# Antibody substitutions against a methylated-DNA–[protein]-cysteine S-methyltransferase

The target was methylated-DNA–[protein]-cysteine S-methyltransferase from Eubacteriales.

Target sequence: MSGAAFGRVYDAVRQIPVGKVSTYGGIARLAGNPRWARVVGYALHSAPEDVPCHRVVNREGGLSDAFQPGGKETHRLLLLAEGVLFCADGSVDLAQCLWDGEAQRKDG

Starting antibody Fv, numbered sequentially along each chain: VH: EVQLVESGGGLIQPGGSLRLSCAASGLTISKSLMHWVRQAPGKGLEWVSVLLLNGNTHYADSVKGRFTISRNNSKNTLYLQMNSLRAEDTAIYYCARDRVLGDDSWGQGTLVTVSS VL: DIQMTQSPSSVSASVGDRVTITCRASQGISNLLAWYQQKPGKAPQLLIYAASSLQSGVPPRFSGSGSGTDFTLTITSLQPEDFASYYCQQQLQTPRLTFGGGTKVEIK

In silico complex, binder last:
Amino acid sequence: MSGAAFGRVYDAVRQIPVGKVSTYGGIARLAGNPRWARVVGYALHSAPEDVPCHRVVNREGGLSDAFQPGGKETHRLLLLAEGVLFCADGSVDLAQCLWDGEAQRKDG
Amino acid sequence: EVQLVESGGGLIQPGGSLRLSCAASGLTISKSLMHWVRQAPGKGLEWVSVLLLNGNTHYADSVKGRFTISRNNSKNTLYLQMNSLRAEDTAIYYCARDRVLGDDSWGQGTLVTVSS
Amino acid sequence: DIQMTQSPSSVSASVGDRVTITCRASQGISNLLAWYQQKPGKAPQLLIYAASSLQSGVPPRFSGSGSGTDFTLTITSLQPEDFASYYCQQQLQTPRLTFGGGTKVEIK
């Protein structure tokens, strides 16, 4: 798997502001290939420590079990510390916390 | 090696105001989840306030409207502005860096005494 | 708000004794509970996070257990340096924290 592709994923995730989230599909689009949602998930498993992986959630605002020792609960705490809002069902409130990304910039 | 050093405590009359400072070294306040926690003499720990990474603040009900947490990033310092002080605010005030599950850091505290 | 009820409020014990301290949350908090030790005149120090995860540098005679609402801190062989107050603290409502009332451990 290309190191350049992972590098683009990590650069996209680094752009997510504190207190906001993106989705795997949103990051895939920013990294240059909208079909890469699974590739984004895989790349984040190997991410450098400075990459804010906790700011990436699934398309429904669902959390990841990859954050130890508490899995989804640890993921939730990391987001709560940043001021992210949650729905009653435990998913991220995407209406308020989804980052629209700089990928919406006009083609120049 | 993280150090947190509180200052600004002292004796104040009820209704007075006081600002506590927490100077940090070995960590960056603006990138840290920071709390104030207090302990009345002979009593347990009571959470007071938090400054979130996105700048949002939360307060214990007992201090809402009277206390304000803030920071100065260039001085790497956390503050607690305390207004309308009451006798029940008498406590040692600690600042703490919370790393979310483990590895937190605490200062040694500064004493605030509110007496008539 | 989540209330934390800690018992006993104090315990007298001898060096070498097994000491057990309990903490009950007013609602389920999963495993999101920390234990702190506070020696007289000193700031609190973290012992255990996520109910059972031992903080680095904490002796293995300390252990934590529990999930949901009922939690236990155990010191398996009390040492002279363990005379202190112990506090549980829920981590579920980060950024809001709640401490238990404390347990003072004294030598007979």
């Amino acid at each position: 798997m290309s190191g350049a592709a992972f590098g683009r994923v990590y650069d996209a995730v680094r752009q997510i502001p504190v207190g906001k989230v993106s989705t795997y599909g949103g990051i895939a689009r920013l990294a240059g290939n909208p079909r890469w949602a699974r590739v984004v998930g895989y790349a984040l498993h190997s991410a450098p420590e400075d990459v804010p992986c906790h700011r990436v959630v699934n398309r429904e605002g669902g959390l990841s079990d990859a954050f130890q020792p508490g899995g989804k609960e640890t993921h939730r705490l990391l987001l709560l510390a940043e001021g992210v809002l949650f729905c009653a069902d435990g998913s991220v409130d995407l209406a308020q916390c989804l980052w629209d990304g700089e990928a919406q910039r006009k083609d120049g | 090696e993280v150090q947190l050093v509180e200052s600004g405590g002292g004796l104040i009359q009820p209704g007075g105001s006081l600002r506590l400072s927490c100077a940090a070294s070995g960590l960056t306040i603006s990138k840290s989840l920071m709390h104030w926690v207090r302990q009345a003499p002979g009593k347990g720990l009571e959470w007071v306030s938090v400054l979130l990474l996105n700048g949002n603040t939360h307060y214990a009900d007992s201090v809402k409207g009277r206390f304000t947490i803030s920071r100065n990033n260039s001085k790497n310092t956390l503050y607690l502005q305390m207004n309308s002080l009451r006798a029940e605010d008498t406590a040692i005030y600690y600042c703490a860096r919370d790393r979310v599950l483990g590895d937190d850091s605490w200062g040694q505290g500064t004493l605030v005494t509110v007496s008539s | 708000d989540i209330q934390m009820t800690q018992s006993p409020s104090s315990v007298s014990a001898s060096v070498g004794d097994r000491v057990t301290i309990t903490c009950r949350a007013s609602q389920g908090i999963s495993n999101l509970l920390a234990w702190y030790q506070q020696k007289p005149g000193k700031a609190p120090q973290l012992l255990i996070y996520a109910a059972s995860s031992l903080q680095s540098g904490v002796p293995p005679r300390f252990s934590g257990s529990g999930s949901g609402t009922d939690f236990t801190l155990t010191i398996t062989s009390l040492q002279p340096e363990d005379f202190a107050s112990y506090y549980c603290q829920q981590q579920l409502q980060t950024p809001r924290l709640t401490f238990g009332g404390g347990t003072k451990v004294e030598i007979k």

All structures and binding effects described here were predicted by computation, not measured in a laboratory.

## Step 1

Heavy-chain L53Y/N54A/L101Y was combined with light-chain Q91Y. In CDR-H2, L53 and N54 lay against target E82 and hydrogen-bonded to the backbones of target A81 and E82, respectively. Heavy-chain L101 rested on target P69 and T74, while light-chain Q91 grazed target L77.

Predicted affinity decreased sharply, and the variant could not be placed reliably on the target. Alanine cannot make asparagine's side-chain hydrogen bonds, and the tyrosines may have crowded the interface, but these effects could not be separated.

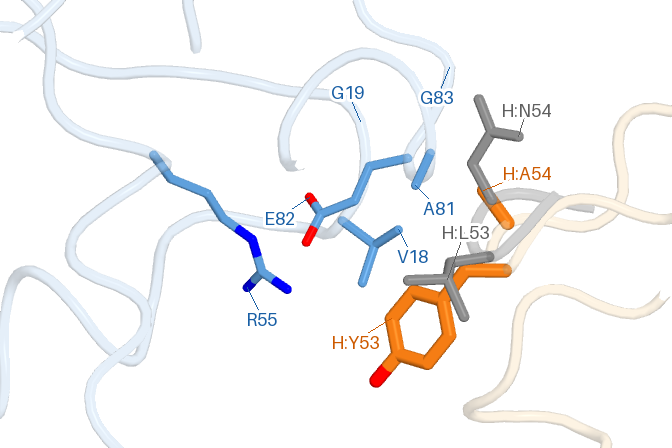
Heavy-chain L53Y/N54A laid onto the earlier design's pose near target A81, E82 and G83, with old side chains gray, new ones orange and target residues blue. In every panel, a dashed line is a polar contact in that particular model; the text counts only contacts that most of the models share.

## Step 2

Heavy-chain L33W came with light-chain S30V/Y49W/L92F. L33, in CDR-H1, sat against target A81. The light-chain contacts were faint: S30 with target E73, Y49 with target P69, and L92 with target R76 and L77.

The variant was predicted to bind much worse than the starting design, and its orientation was uncertain. Tryptophan may have been too large beside target A81, though any of the substitutions could have contributed.

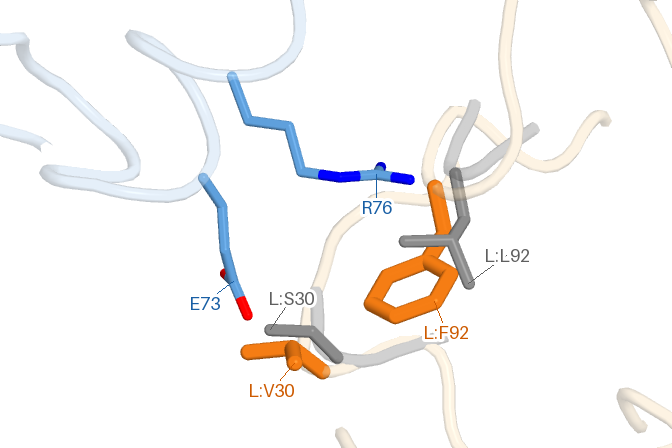
Light-chain S30V/L92F laid onto the earlier design's pose beside target E73 and R76.

## Step 3

This step paired heavy-chain L52F/L101H with light-chain S30A/T94E. Heavy-chain L52 touched target A81, and L101 covered target P69 and T74. Light-chain S30 brushed target E73, while T94 skimmed target L77, L80 and A81.

The combination badly underperformed in silico and gave no dependable complex. Glutamate is costly to bury near a nonpolar patch, and a rigid ring may not fit where leucine did; neither explanation was tested alone.

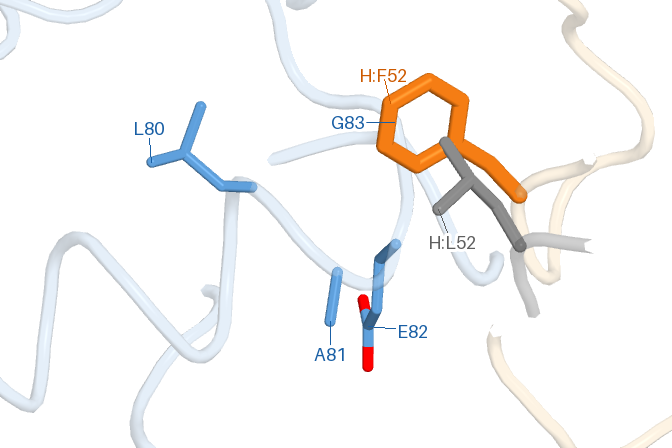
Heavy-chain L52F with target L80, A81, E82 and G83.

## Step 4

Heavy-chain L33D/L52M altered both leucines that met target A81. It was accompanied by light-chain N31R/L92G, where N31 had no lasting contact and L92 lightly touched target R76 and L77.

The set was predicted to be very harmful, leaving the binding mode unresolved. Aspartate would put a charge against the methyl group of target A81, a plausible but unisolated cause.

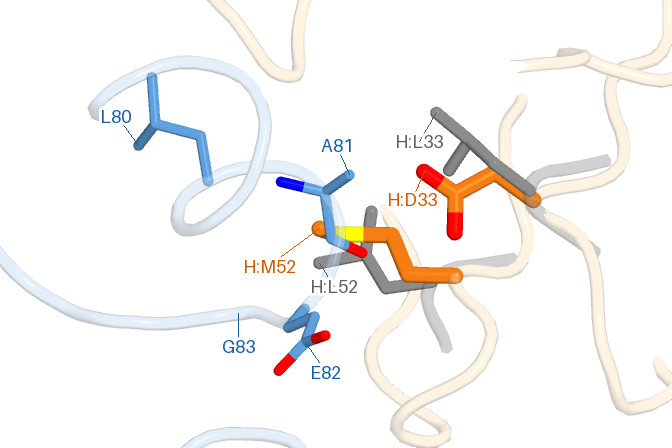
Heavy-chain L33D/L52M laid onto the earlier design's pose near target L80, A81, E82 and G83.

## Step 5

Heavy-chain I29L changed a CDR-H1 residue that had no persistent contact with the target.

It was predicted to be harmless but no real gain, so the starting design was retained. Leucine also stayed clear of the target, and exchanging similar hydrophobic side chains away from the interface probably disturbed little.

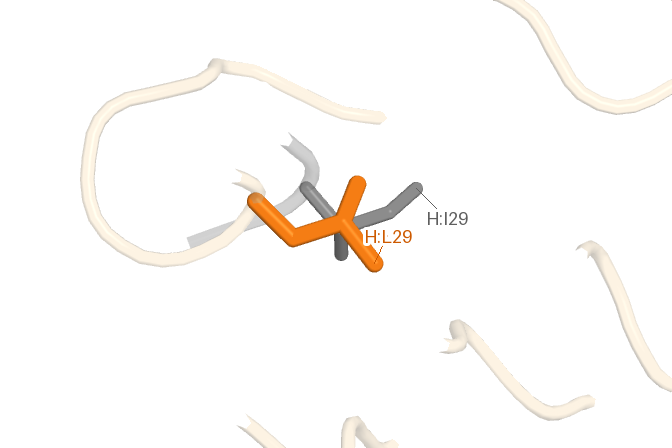
Heavy-chain I29L, with no target residue close enough to be drawn.

## Step 6

Light-chain L92Y/T94S changed CDR-L3. L92 had only grazed target R76 and L77, and T94 had similarly loose contact with target L77, L80 and A81.

Predicted affinity increased, and the pair was carried forward in the best design so far. Y92 lay against target R76 and formed a backbone hydrogen bond to it. S94 still brushed target L77 and L80, while light-chain S30 settled onto target E73. Aromatic rings pair well with arginine, so Y92 was the likelier contributor, although it was not separated from T94S.

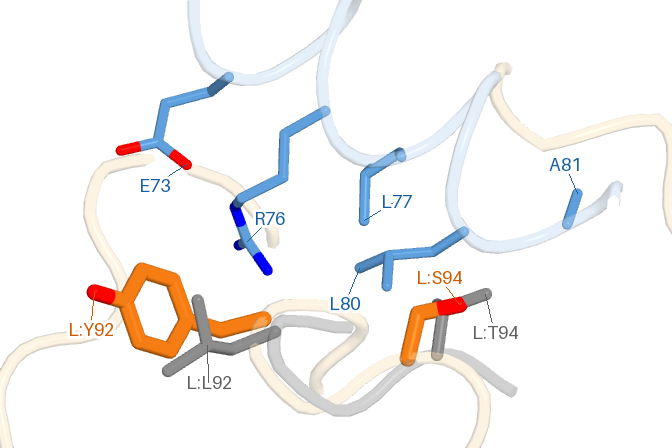
Light-chain L92Y/T94S with target E73, R76, L77, L80 and A81.

## Step 7

Light-chain N31K/S53N/Q91R/R96P touched all three light-chain CDRs. Of the old residues, only Q91 reached the target, making slight contact with L77.

This variant outperformed the best design so far in silico and replaced it. K31 came just within reach of target E73, and R91 skimmed target L77 and L80; N53 and P96 made no stable contact. Nearby, light-chain S30 traded its packing against target E73 for a hydrogen bond, and light-chain L32 gained contact with target R76. Positive charge near target E73 or better-positioned loops may have helped, but no single substitution could be credited.

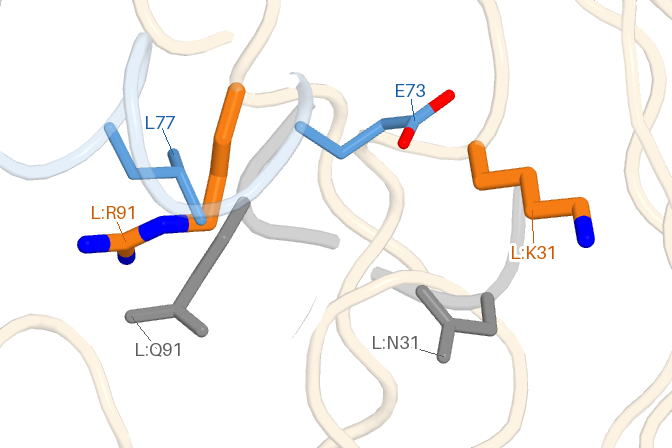
Light-chain N31K/Q91R with target E73 and L77.

## Step 8

Heavy-chain L52M/L53M/L101I was tried with light-chain Y92F. L52 and L53 met target A81, with L53 also touching target E82, and L101 spanned target P69, T74 and L78. Y92 held target R76.

Despite their conservative chemistry, the substitutions were together predicted to be strongly harmful. M52 and I101 kept only weak contacts. M53 still touched target E82 but lost the backbone hydrogen bond to target A81. F92 lost the hydrogen bond to target R76, and light-chain L32 no longer pressed against that arginine. The widespread loosening suggested that shape mattered as well as hydrophobicity.

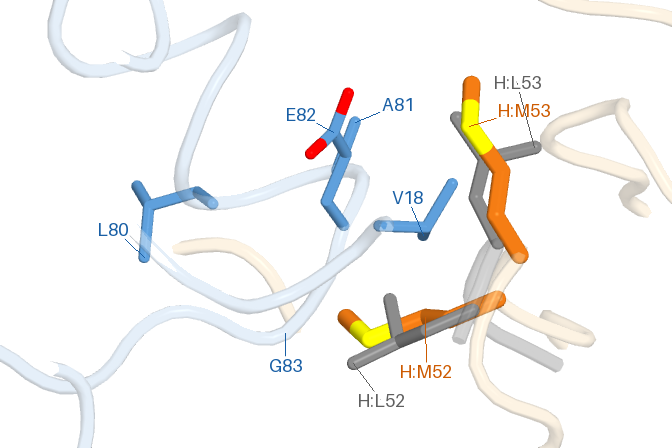
Heavy-chain L52M/L53M with target V18, L80, A81, E82 and G83.

## Step 9

Heavy-chain L33I exchanged the leucine against target A81 for its isomer.

Predicted affinity fell steeply, and no trustworthy bound arrangement emerged. Isoleucine has the same volume but branches closer to the backbone, so this site probably depended on leucine's particular shape. That would also fit the poor results of the combinations containing tryptophan or aspartate here.

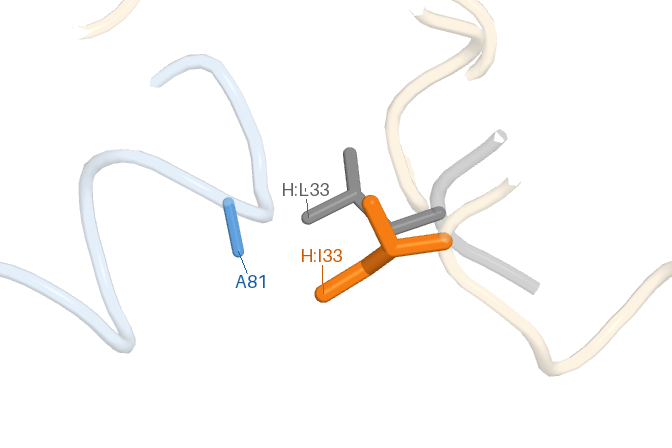
Heavy-chain L33I beside target A81.

## Step 10

Heavy-chain L52Y put an aromatic ring in place of the other leucine touching target A81.

The variant was predicted to bind far worse. Y52 lay against target G83 instead of A81, and heavy-chain N54 picked up a contact with target G19. The ring apparently could not occupy leucine's place, and the new loop contacts did not compensate.

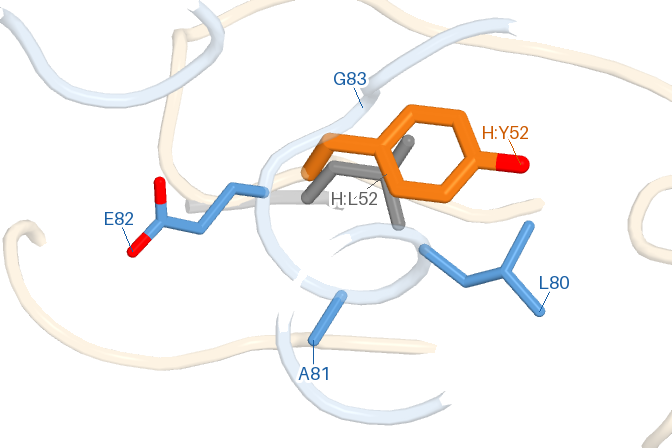
Heavy-chain L52Y with target L80, A81, E82 and G83.

## Step 11

Heavy-chain L33Y/V100L was joined by light-chain R91Y/Y92I. Heavy-chain L33 touched target A81, and V100, in CDR-H3, nestled against target L77 and L78. Light-chain R91 brushed target L77 and L80, while Y92 engaged target R76.

The design underperformed by a wide margin in silico, with no reliable placement. Losing heavy-chain L33 might have been enough, given step 9, so little could be concluded about the other positions.

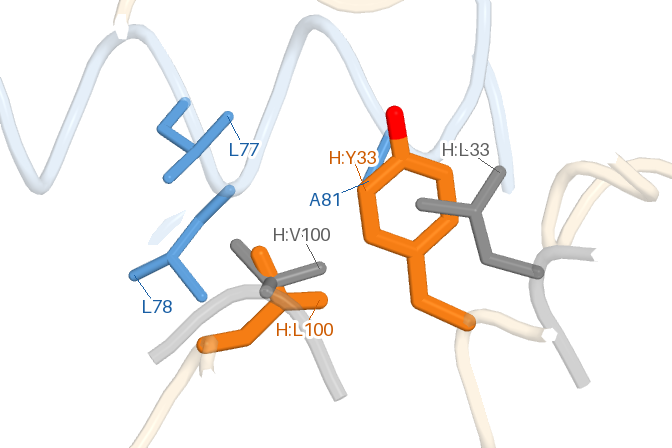
Heavy-chain L33Y/V100L with target L77, L78 and A81.

## Step 12

Heavy-chain N54D replaced an asparagine that touched target V18 and E82 and hydrogen-bonded to the E82 backbone.

This substitution was predicted to be highly harmful, and the complex became uncertain. Aspartate resembles asparagine in shape but cannot donate a side-chain hydrogen bond, and it brings negative charge close to target E82. Loss of the donor was a likely cause, one shared with the alanine in step 1.

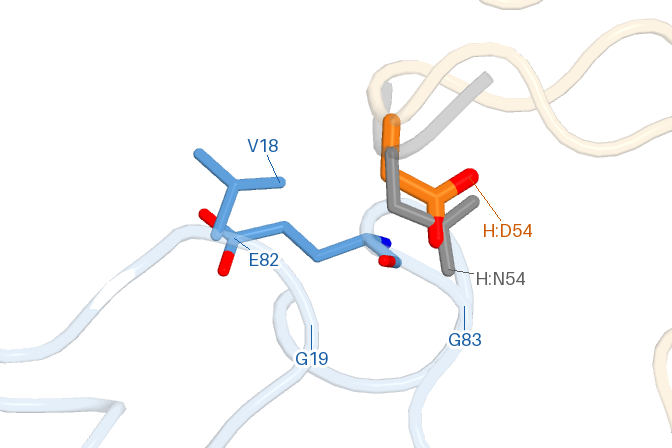
Heavy-chain N54D with target V18, G19, E82 and G83.

## Step 13

Heavy-chain L52V shortened the side chain that rested on target A81.

Predicted affinity decreased greatly. V52 made only glancing contact with target L80, A81 and G83, although light-chain Y49 and N53 gained contact with target P69. Valine was probably too short to fill the space. Together with the tyrosine result, this suggested a narrow tolerance for size and shape.

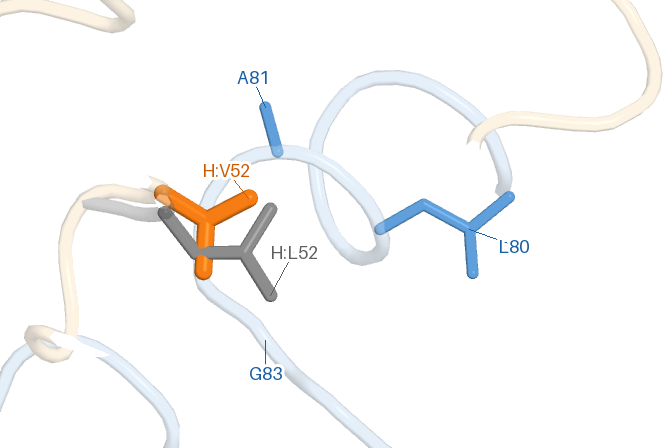
Heavy-chain L52V with target L80, A81 and G83.

## Step 14

Heavy-chain H58N altered a CDR-H2 position with no sustained target contact.

The substitution was predicted to be helpful and became part of the best design so far. N58 did not engage the target either, so the contacts did not explain the gain. An indirect effect on the loop was possible.

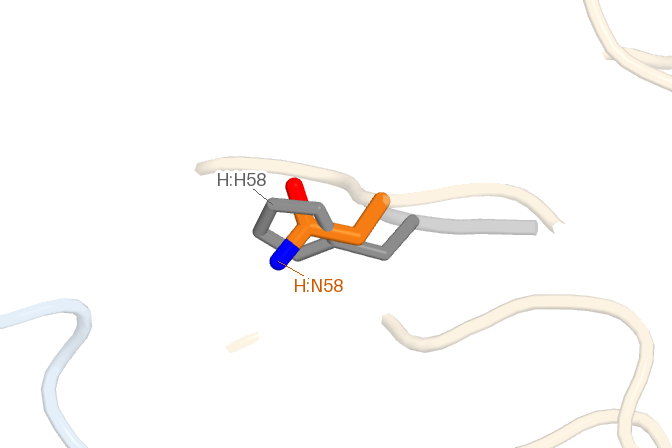
Heavy-chain H58N, with no target residue near enough to be shown.

## Step 15

Heavy-chain L33R/L101I was combined with light-chain S30G/L32F. Heavy-chain L33 met target A81, and L101 lay on target T74 and L78. Light-chain S30 hydrogen-bonded to target E73, while L32 bridged target E73, R76 and L77.

The variant was predicted to bind much worse and had no well-defined position on the target. Glycine removed the serine hydroxyl, and arginine displaced the sensitive heavy-chain L33. Either could have mattered, as could the other changes.

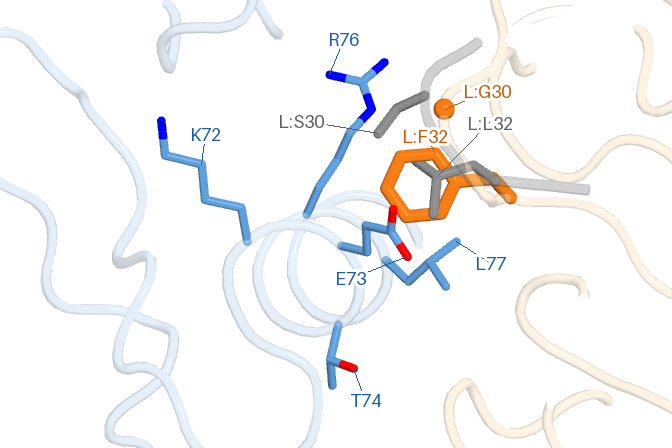
Light-chain S30G/L32F with target K72, E73, T74, R76 and L77.

## Step 16

Heavy-chain I29L returned alongside light-chain N53S/Q93G/S94A. None of the old residues was in regular contact with the target.

The set underperformed the best design so far in silico. The only new contact was a faint one between A94 and target L80, which did not account for the decline. Since I29L had been neutral earlier, the light-chain changes were more suspect; glycine, for example, might have loosened CDR-L3 next to Y92.

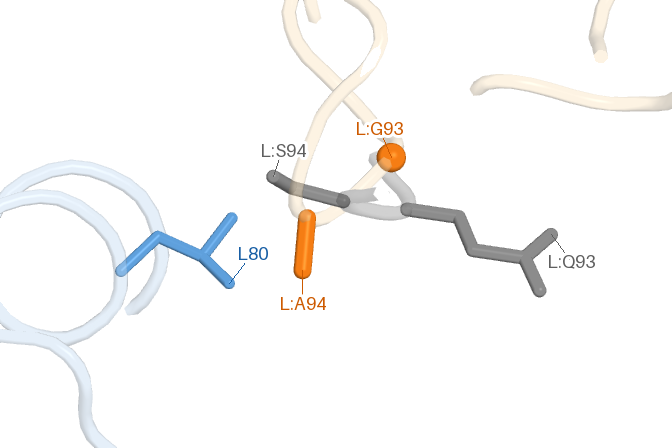
Light-chain Q93G/S94A near target L80.

## Step 17

Heavy-chain L52R introduced a long, charged side chain where leucine now touched target A81 and G83.

Predicted affinity dropped substantially. R52 hydrogen-bonded to the backbone of target L80 and kept contact with G83, but it left A81, and heavy-chain L101 lost its contact with target L78. The added hydrogen bond apparently could not replace a close nonpolar fit.

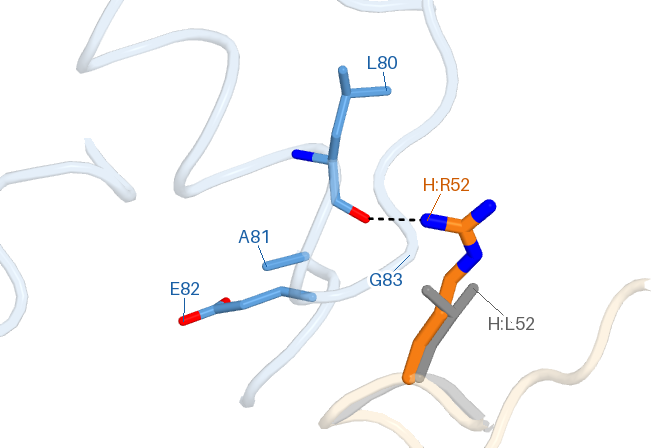
Heavy-chain L52R with target L80, A81, E82 and G83.

## The final design and what the predictions favor

The overall best design came from step 14 and carried heavy-chain H58N with light-chain N31K/S53N/Q91R/L92Y/T94S/R96P. It was predicted to bind far better than the starting antibody, with a confidently modelled interface.

Final sequences: VH: EVQLVESGGGLIQPGGSLRLSCAASGLTISKSLMHWVRQAPGKGLEWVSVLLLNGNTNYADSVKGRFTISRNNSKNTLYLQMNSLRAEDTAIYYCARDRVLGDDSWGQGTLVTVSS VL: DIQMTQSPSSVSASVGDRVTITCRASQGISKLLAWYQQKPGKAPQLLIYAASNLQSGVPPRFSGSGSGTDFTLTITSLQPEDFASYYCQQRYQSPPLTFGGGTKVEIK

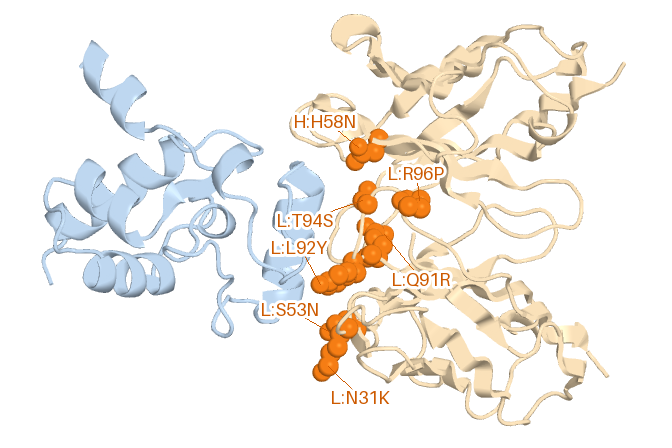
The whole final complex, with the target pale blue, the antibody pale orange and side chains that differ from the start as orange spheres.

The predictions favored a close fit to the helical target surface from E73 to E82. At target A81, they favored leucine at heavy-chain 33 and 52, a backbone hydrogen bond from heavy-chain L53, and a neutral hydrogen-bond donor, heavy-chain N54, at the adjacent target E82 backbone. Heavy-chain V100 and L101 supplied aliphatic cover for target T74, L77 and L78, although their replacements were tested only in combinations.

On the light chain, the favored arrangement had a small polar S30 bonding to target E73, a hydrophobic L32 across target E73, R76 and L77, and an aromatic Y92 against target R76. Predicted gains came from light-chain positions with little initial contact and from heavy-chain 58. The changes to avoid were an acid at heavy-chain 54 and departures from leucine at heavy-chain 33 or 52, where even isoleucine and valine, respectively, were predicted to be very harmful.